The target is a thioredoxin-dependent peroxiredoxin from Betaproteobacteria, a member of an enzyme family that reduces peroxides. The site considered here spans several loops, part of a helix and neighbouring strands, and the binder is a helical miniprotein of 93 residues.

Target sequence: MLNAAPDFELESTGNKKFRLATLGKNLVIYFYPKDDTPGCTDESLQFRDLYAEFSKMGCEIIGISRDSIKSHEKFKEKLSLPFDLLSDSEETVCELYNVIKMKNMYGKQVRGIERSTFVVDKEGNLRKEWRGVKVPNHAAEVLSFVKEL

Starting binder: GEKELKQKVKELFEQMYIDIAKAKKEGDYDKQELVFLIFVEVIYDLLKAYSEELYKEYKKKFKGLFDFILKNIVKLTPEELEKEINKAIKLLN

Folding the sequences together gives this model.
Amino acid sequence: MLNAAPDFELESTGNKKFRLATLGKNLVIYFYPKDDTPGCTDESLQFRDLYAEFSKMGCEIIGISRDSIKSHEKFKEKLSLPFDLLSDSEETVCELYNVIKMKNMYGKQVRGIERSTFVVDKEGNLRKEWRGVKVPNHAAEVLSFVKEL
Amino acid sequence: GEKELKQKVKELFEQMYIDIAKAKKEGDYDKQELVFLIFVEVIYDLLKAYSEELYKEYKKKFKGLFDFILKNIVKLTPEELEKEINKAIKLLN
Repeated sequence: MLNAAPDFELESTGNKKFRLATLGKNLVIYFYPKDDTPGCTDESLQFRDLYAEFSKMGCEIIGISRDSIKSHEKFKEKLSLPFDLLSDSEETVCELYNVIKMKNMYGKQVRGIERSTFVVDKEGNLRKEWRGVKVPNHAAEVLSFVKEL
Repeated sequence: GEKELKQKVKELFEQMYIDIAKAKKEGDYDKQELVFLIFVEVIYDLLKAYSEELYKEYKKKFKGLFDFILKNIVKLTPEELEKEINKAIKLLN
């Protein structure tokens, strides 16, 4: 069986919808916990700084979190991101990609997105996934993989 | 009593530092941020459960320091974080 990436449609920055099945390009999807936090900021800037190299490889980048489109527009503008952010407020796509984790910390149950990145090729097949991402040097690692597609 | 409460809060600050310092060595940005945020919630819950007035007092005293720590949490070295945590501990007295 080919490893087809689950299709989805979500609201996107730029007043549009994104549909995976109609993209027709290589794609990096990075799921992150929350807009405007230090870790998510650093990760997004890493992808921004390498965006031209991803583009040369025919690869688009999108970020997904549970934040609203309004929050995403502010975050994208603040960081001057050249790519779109998608809103999964209902967690449908997060569950489809199995990126929601439950943790018990200091007696509190915490439910949220486990930072994860997926590479989908232009035929719609899932080629690589990283789960539990440690942000330092991550975008460069993803780029290295994309260069070998 | 209040003395025991403050000792428990101090111990929570110390444990938070240990856990965040470990997350820094592992390069785990998410754990650093999450530990800090949950720890702040636990401390405020504890203070509020003891006394609403004490909670309001310490929320005011900690706000600037906590905002600074969160904004810079991944950039602070373990040594710099320890310095900021010690400032919080001194405010308990």

Every structure here is a computed model, and every effect on binding is predicted from those models rather than measured.

The binder's second helix supplies most of the starting interface. Its Leu34, Val35 and Ile38 cover a patch formed by target Met105, Tyr106 and Val110, while its Tyr29 lies against target Gly39, Asp42, Val135 and Pro136. Binder Val74, in the third helix, meets target Pro38. Acidic binder side chains form salt bridges with target Lys108, Arg115 and Lys134. All substitutions are in the binder, and each mutant is compared with the parent sequence, meaning the best design so far.

The first mutant, Gly27Glu, changes a loop glycine that only grazes target Lys134, Val135 and Pro136. Benchmarked against the parent sequence, it ranks lower for predicted binding and is set aside. It cannot be placed reliably on the target. Glycine allows backbone angles that other residues resist, so the loop may need that freedom.

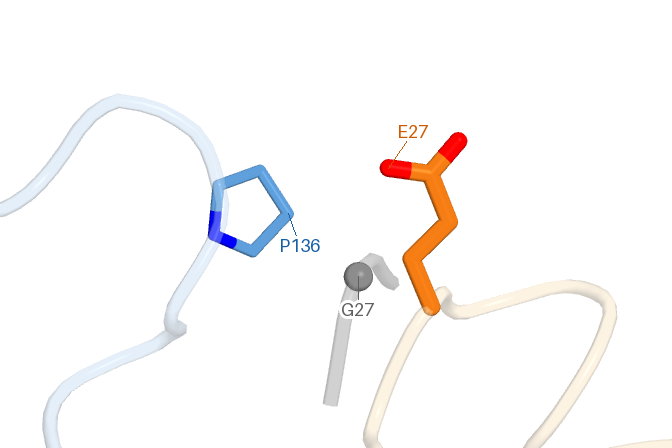
Gly27Glu near target Pro136, with the old residue in gray, the new one in orange and the target in blue. Dashes in these pictures mark polar contacts in a single prediction; only those that persist from model to model count as bonds in the text.

Asp19Glu, Glu41Asp, Asp45Pro and Leu70Phe come together. In the parent, Asp19 hydrogen-bonds to target Tyr106, Glu41 and Asp45 pair with target Lys108, and Leu70 brushes target Pro38. The bottom line is much poorer predicted binding, with no dependable model of the complex. Proline within a helix is a natural suspect because it interrupts backbone hydrogen bonding, but its effect is not isolated here.

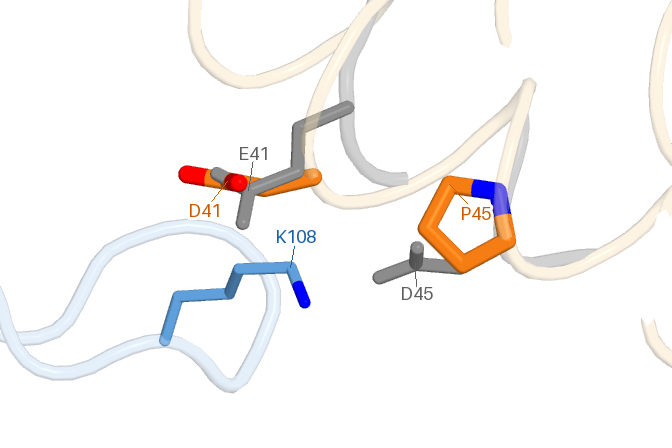
Glu41Asp and Asp45Pro beside target Lys108, with the mutant laid onto the parent's pose.

Another mutant combines Glu26Gln, Asp28Trp, Asp30Gln and Lys71Trp. Asp28 and Asp30 form salt bridges with target Lys134 and Arg115, respectively, while Glu26 skims target Lys134 and Lys71 skims target Pro38. This variant is predicted to engage the target far less strongly than the parent does. Its placement is uncertain, though removing acids that face basic residues plausibly contributes.

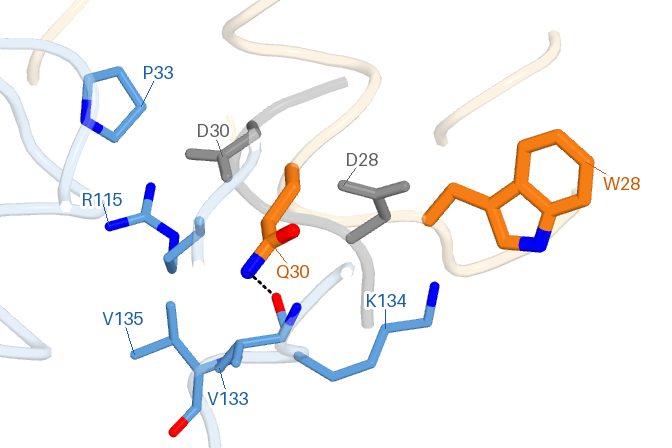
Asp30Gln and Asp28Trp with target Pro33, Arg115 and Val133 through Val135.

Asp28Glu alone lengthens the loop acid that rests against target Lys134 and pairs with its charge. If it is engineered into this binder, the target is expected to find a much looser partner. No trustworthy bound arrangement emerges. Since the charge is unchanged, aspartate's shorter reach or its fit within the loop probably matters.

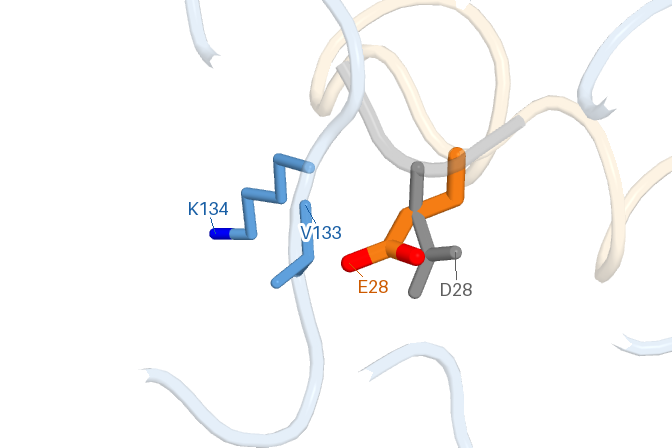
Asp28Glu beside target Val133 and Lys134.

Asp28Glu now appears with Asp30Tyr, Ile38Val and Leu70Met. The original aspartates pair with target Lys134 and Arg115, Ile38 covers target Met105, Tyr106 and Val110, and Leu70 just reaches target Pro38. Against the parent sequence, the mutant ranks far lower for predicted binding. Its contacts cannot be assigned reliably. Asp28Glu could account for the loss by itself, so we learn little about its companions.

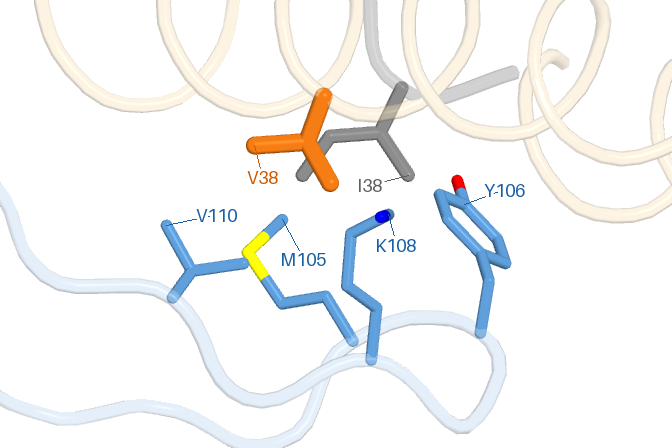
Ile38Val with target Met105, Tyr106, Lys108 and Val110.

Asp30Glu, Glu33Leu, Leu34Trp and Glu41Tyr all alter the second helix. Asp30 and Glu41 pair with target Arg115 and Lys108, Glu33 touches target Thr37, and Leu34 lies against target Met105 and Val110. The predicted result is much poorer binding, again without a credible complex. Crowding by tryptophan and the loss of acidic groups are both possible causes. The starting binder remains the parent.

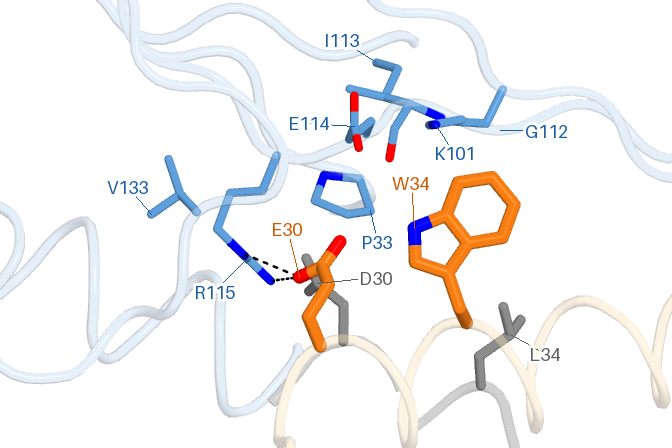
Leu34Trp and Asp30Glu amid target residues including Pro33, Lys101, Arg115 and Val133.

Glu33Tyr and Ile73Val replace a second-helix residue touching target Thr37 and a third-helix residue at the fringe of target Pro38. The mutant is predicted to engage the target more strongly than the parent does, and it becomes the new parent sequence. Tyr33 contacts both target Thr37 and Pro38, Val73 makes no lasting contact, and binder Val42 leaves target Lys108. Aromatic rings often sit well against proline, which may explain the gain, although neither substitution is tested alone.

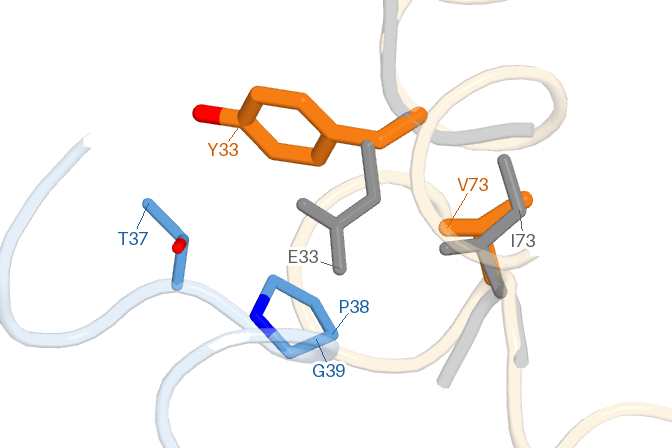
Glu33Tyr and Ile73Val with target Thr37, Pro38 and Gly39.

Leu70Phe, on its own, enlarges a third-helix side chain that scarcely reaches target Pro38. Built into this parent, it is expected to give the target a far looser partner, and it is not kept. There is no reliable complex to explain why. Perhaps the ring fits poorly among its present binder neighbours, which now include Tyr33.

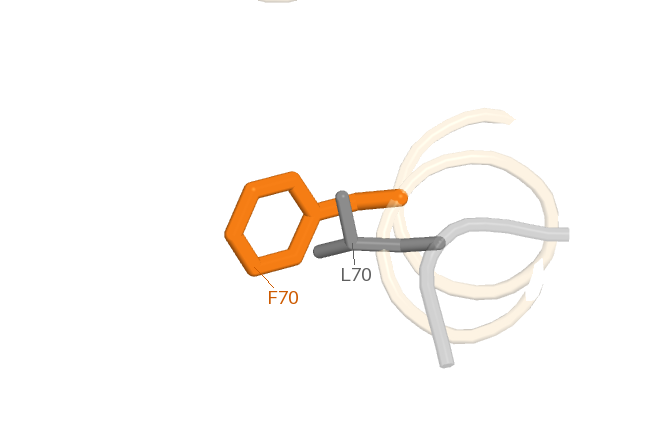
Leu70Phe, with no target residue close enough to be drawn.

Gly27Lys, Tyr29Gln, Ile38Val and Leu81Ile follow. Gly27 grazes target Lys134 and Pro136, Tyr29 spreads over its patch and hydrogen-bonds to target Asp42, Ile38 meets target Met105 and Tyr106, and Leu81 has no regular target partner. Compared with the parent sequence, the mutant ranks lower for computed binding. Gln29 keeps the hydrogen bond but loses the ring's packing, a plausible cost. Val38 adds target Lys108, while Lys27 and Ile81 offer little or no contact. Elsewhere, binder Asp28 gains a salt bridge to target Lys134 and binder Val42 returns to target Lys108, but binder Leu34 loses target Val110.

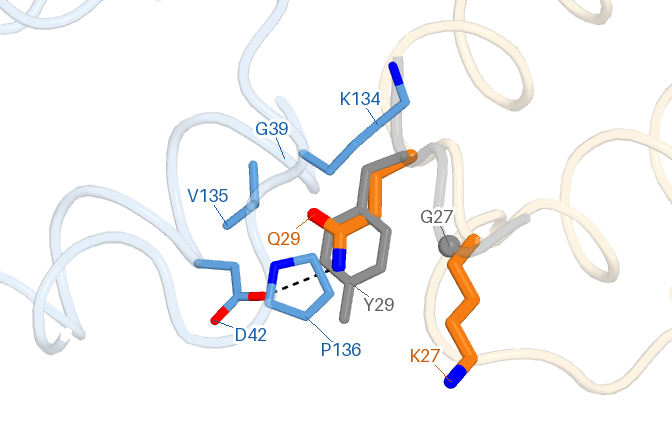
Tyr29Gln and Gly27Lys with target Gly39, Asp42 and Lys134 through Pro136.

Phe39Ile replaces a second-helix ring that rests against target Tyr106. The bottom line is greatly improved predicted binding, and the substitution is carried forward. Ile39 still touches target Tyr106, binder Val42 regains target Lys108, and binder Leu34 loses target Val110. These modest shifts do not explain so large a gain. The smaller side chain may let the helix settle more comfortably against the target.

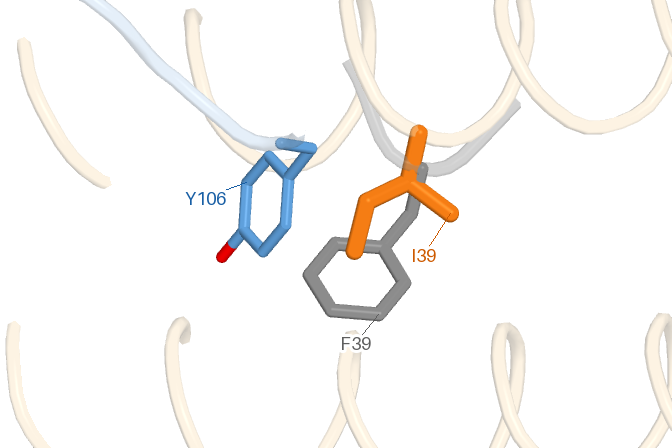
Phe39Ile beside target Tyr106.

Tyr33Glu, Ile38Val, Leu70Phe and Val74Leu are made together. In the parent, Tyr33 covers target Thr37 and Pro38, Val74 touches that proline, and Leu70 only brushes it. Ile38 contacts target Met105, Tyr106, Lys108 and Val110. The mutant is modelled as engaging the target more strongly, and it becomes the parent sequence.

Phe70, Leu74 and the restored Glu33 all lie against target Pro38, and Glu33 hydrogen-bonds to the backbone of target Gly39. Val38 gives up target Val110, and binder Tyr29 loses its contact with target Gly39 and its hydrogen bond to target Asp42. Notice that Leu70Phe, costly alone, is accommodated here. Its changed neighbours may allow a snugger enclosure of the proline, but no single substitution can take the credit.

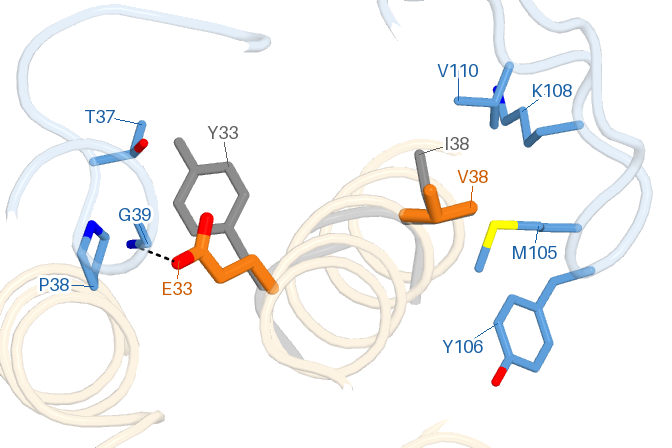
Ile38Val and Tyr33Glu with target residues including Pro38, Gly39, Met105 and Tyr106.

Asp19Phe and Gly27Asp change the first-helix acid that hydrogen-bonds to target Tyr106 and the glycine bordering target Lys134 and Pro136. With both installed, the target is expected to find the binder a much looser partner. Phe19 now leans on target Tyr106 and Asp27 on target Pro136, but binder Asp28 loses its salt bridge and binder Val35 loses target Tyr106. The new packing seems a poor exchange for the interactions it displaces.

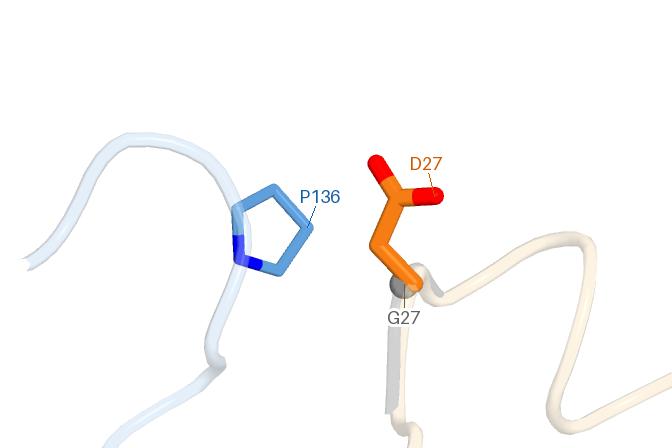
Gly27Asp beside target Pro136.

Val42Trp puts a large ring where a small second-helix side chain meets target Lys108. Benchmarked against the parent sequence, it ranks lower for predicted binding. Trp42 contacts target Tyr106 instead, binder Val35 loses that tyrosine, and binder Val38 and Glu41 no longer nestle against target Lys108. The added bulk probably disturbs its neighbours' fit.

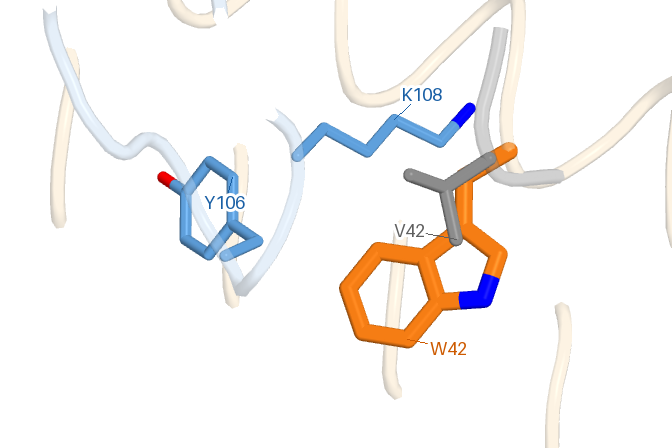
Val42Trp with target Tyr106 and Lys108.

Tyr29Leu exchanges the ring lying against target Asp42, Val135 and Pro136 for a shorter hydrophobic group. The prediction comes down to poorer binding. Leu29 keeps target Val135 and Pro136 but misses Asp42, and binder Asp28 loses its packing against target Lys134. Tyrosine's length and flat surface appear to suit this patch better.

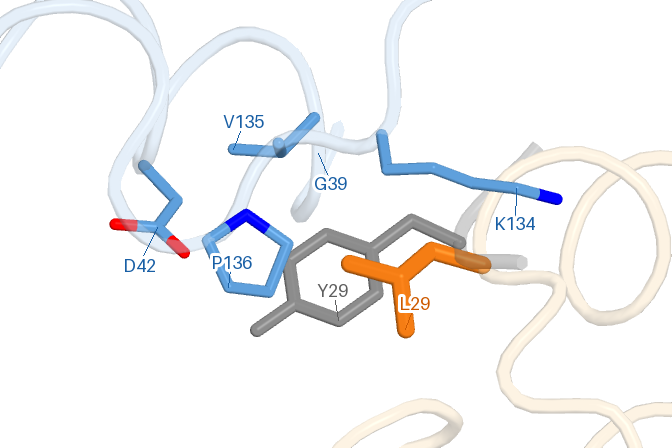
Tyr29Leu with target Gly39, Asp42 and Lys134 through Pro136.

Phe70Val and Lys71Asn shorten adjacent third-helix residues, the first resting on target Pro38 and the second just skimming it. This mutant is predicted to engage the target far less strongly than the parent does. Neither new residue holds a contact with the target, although binder Tyr29 recovers its hydrogen bond to target Asp42. Uncovering the proline is a likely cost, but the two substitutions' effects cannot be separated.

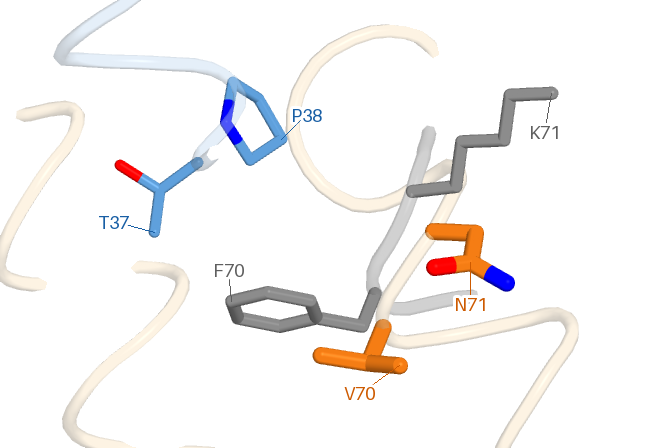
Phe70Val and Lys71Asn near target Thr37 and Pro38.

Asp28Ile, Glu33Met, Val35Leu and Leu74Ile span the interface. Asp28 pairs with target Lys134, Glu33 bonds to the backbone of target Gly39, Val35 touches target Tyr106, and both Glu33 and Leu74 meet target Pro38. Engineered this way, the binder is expected to be a far looser partner. Its position on the target is unresolved, but isoleucine and methionine cannot reproduce the acids' polar interactions, which may contribute.

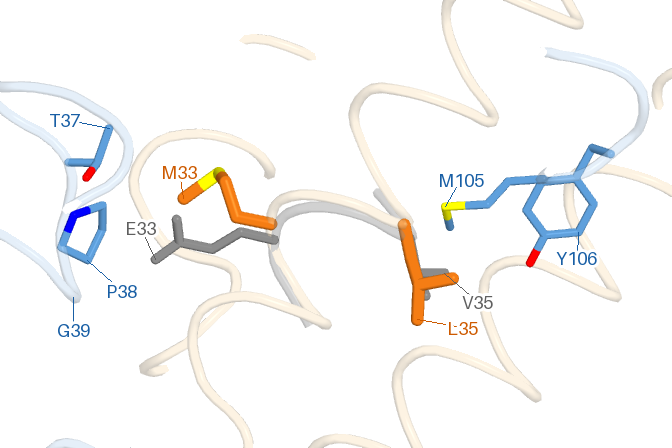
Glu33Met and Val35Leu with target Thr37, Pro38, Gly39, Met105 and Tyr106.

Asp19Asn, Asp30Thr, Val35Leu and Lys71Arg make up another mutant. Asp19 and Val35 contact target Tyr106, Asp30 pairs with target Arg115, and Lys71 grazes target Pro38. Set against the parent sequence, it ranks far lower for predicted binding. Asn19 keeps the hydrogen bond, Thr30 hydrogen-bonds to target Arg115 and the backbone of target Val133, Leu35 shifts to target Met105, and Arg71 stays peripheral. Other contacts appear, including a salt bridge from binder Glu33 to target Arg115. However, binder positions 28 and 30 lose their salt bridges, and binder Val38 leaves target Tyr106 and Lys108. Those losses may outweigh the additions.

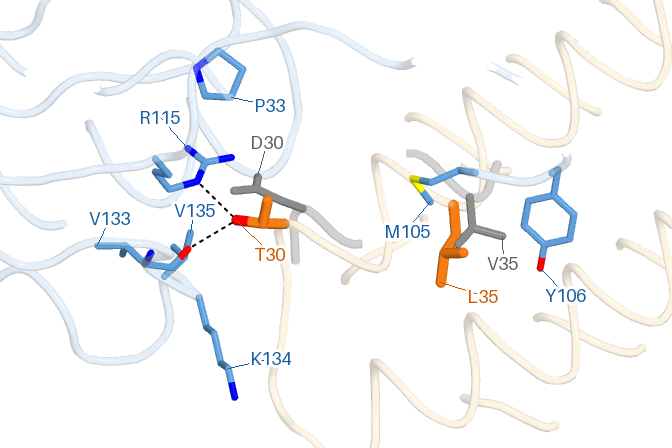
Asp30Thr and Val35Leu with target residues including Met105, Tyr106, Arg115 and Val133.

The best design overall is therefore the parent established by Tyr33Glu, Ile38Val, Leu70Phe and Val74Leu. It differs from the start by Ile38Val, Phe39Ile, Leu70Phe, Ile73Val and Val74Leu, with position 33 back at glutamate. Its interface is modelled with confidence, and its predicted binding is far better than the starting binder's.

Final binder: GEKELKQKVKELFEQMYIDIAKAKKEGDYDKQELVFLVIVEVIYDLLKAYSEELYKEYKKKFKGLFDFIFKNVLKLTPEELEKEINKAIKLLN

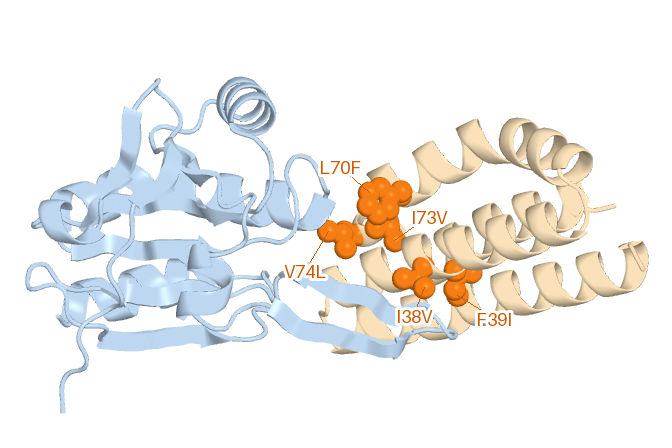
The final complex, with the target pale blue, the binder pale orange and side chains that differ from the start as orange spheres.

For this target, the predictions favor precisely placed acids around closely fitted hydrophobic side chains. Binder Asp28 faces target Lys134, Asp30 faces target Arg115, and Glu41 and Asp45 face target Lys108, while binder Asp19 and Glu33 hydrogen-bond to target Tyr106 and the target Gly39 backbone. Aliphatic side chains at binder positions 34, 35, 38, 39 and 42 suit the surface around target Met105, Tyr106 and Lys108, with the clearest evidence for Ile39. Tyrosine is preferred at binder position 29, and Phe70 with Leu74 covers target Pro38, though that phenylalanine depends on its surroundings. The predictions argue against replacing binder Gly27, lengthening Asp28 even with its charge intact, stripping away the interface acids, or placing large rings at binder positions 39 and 42.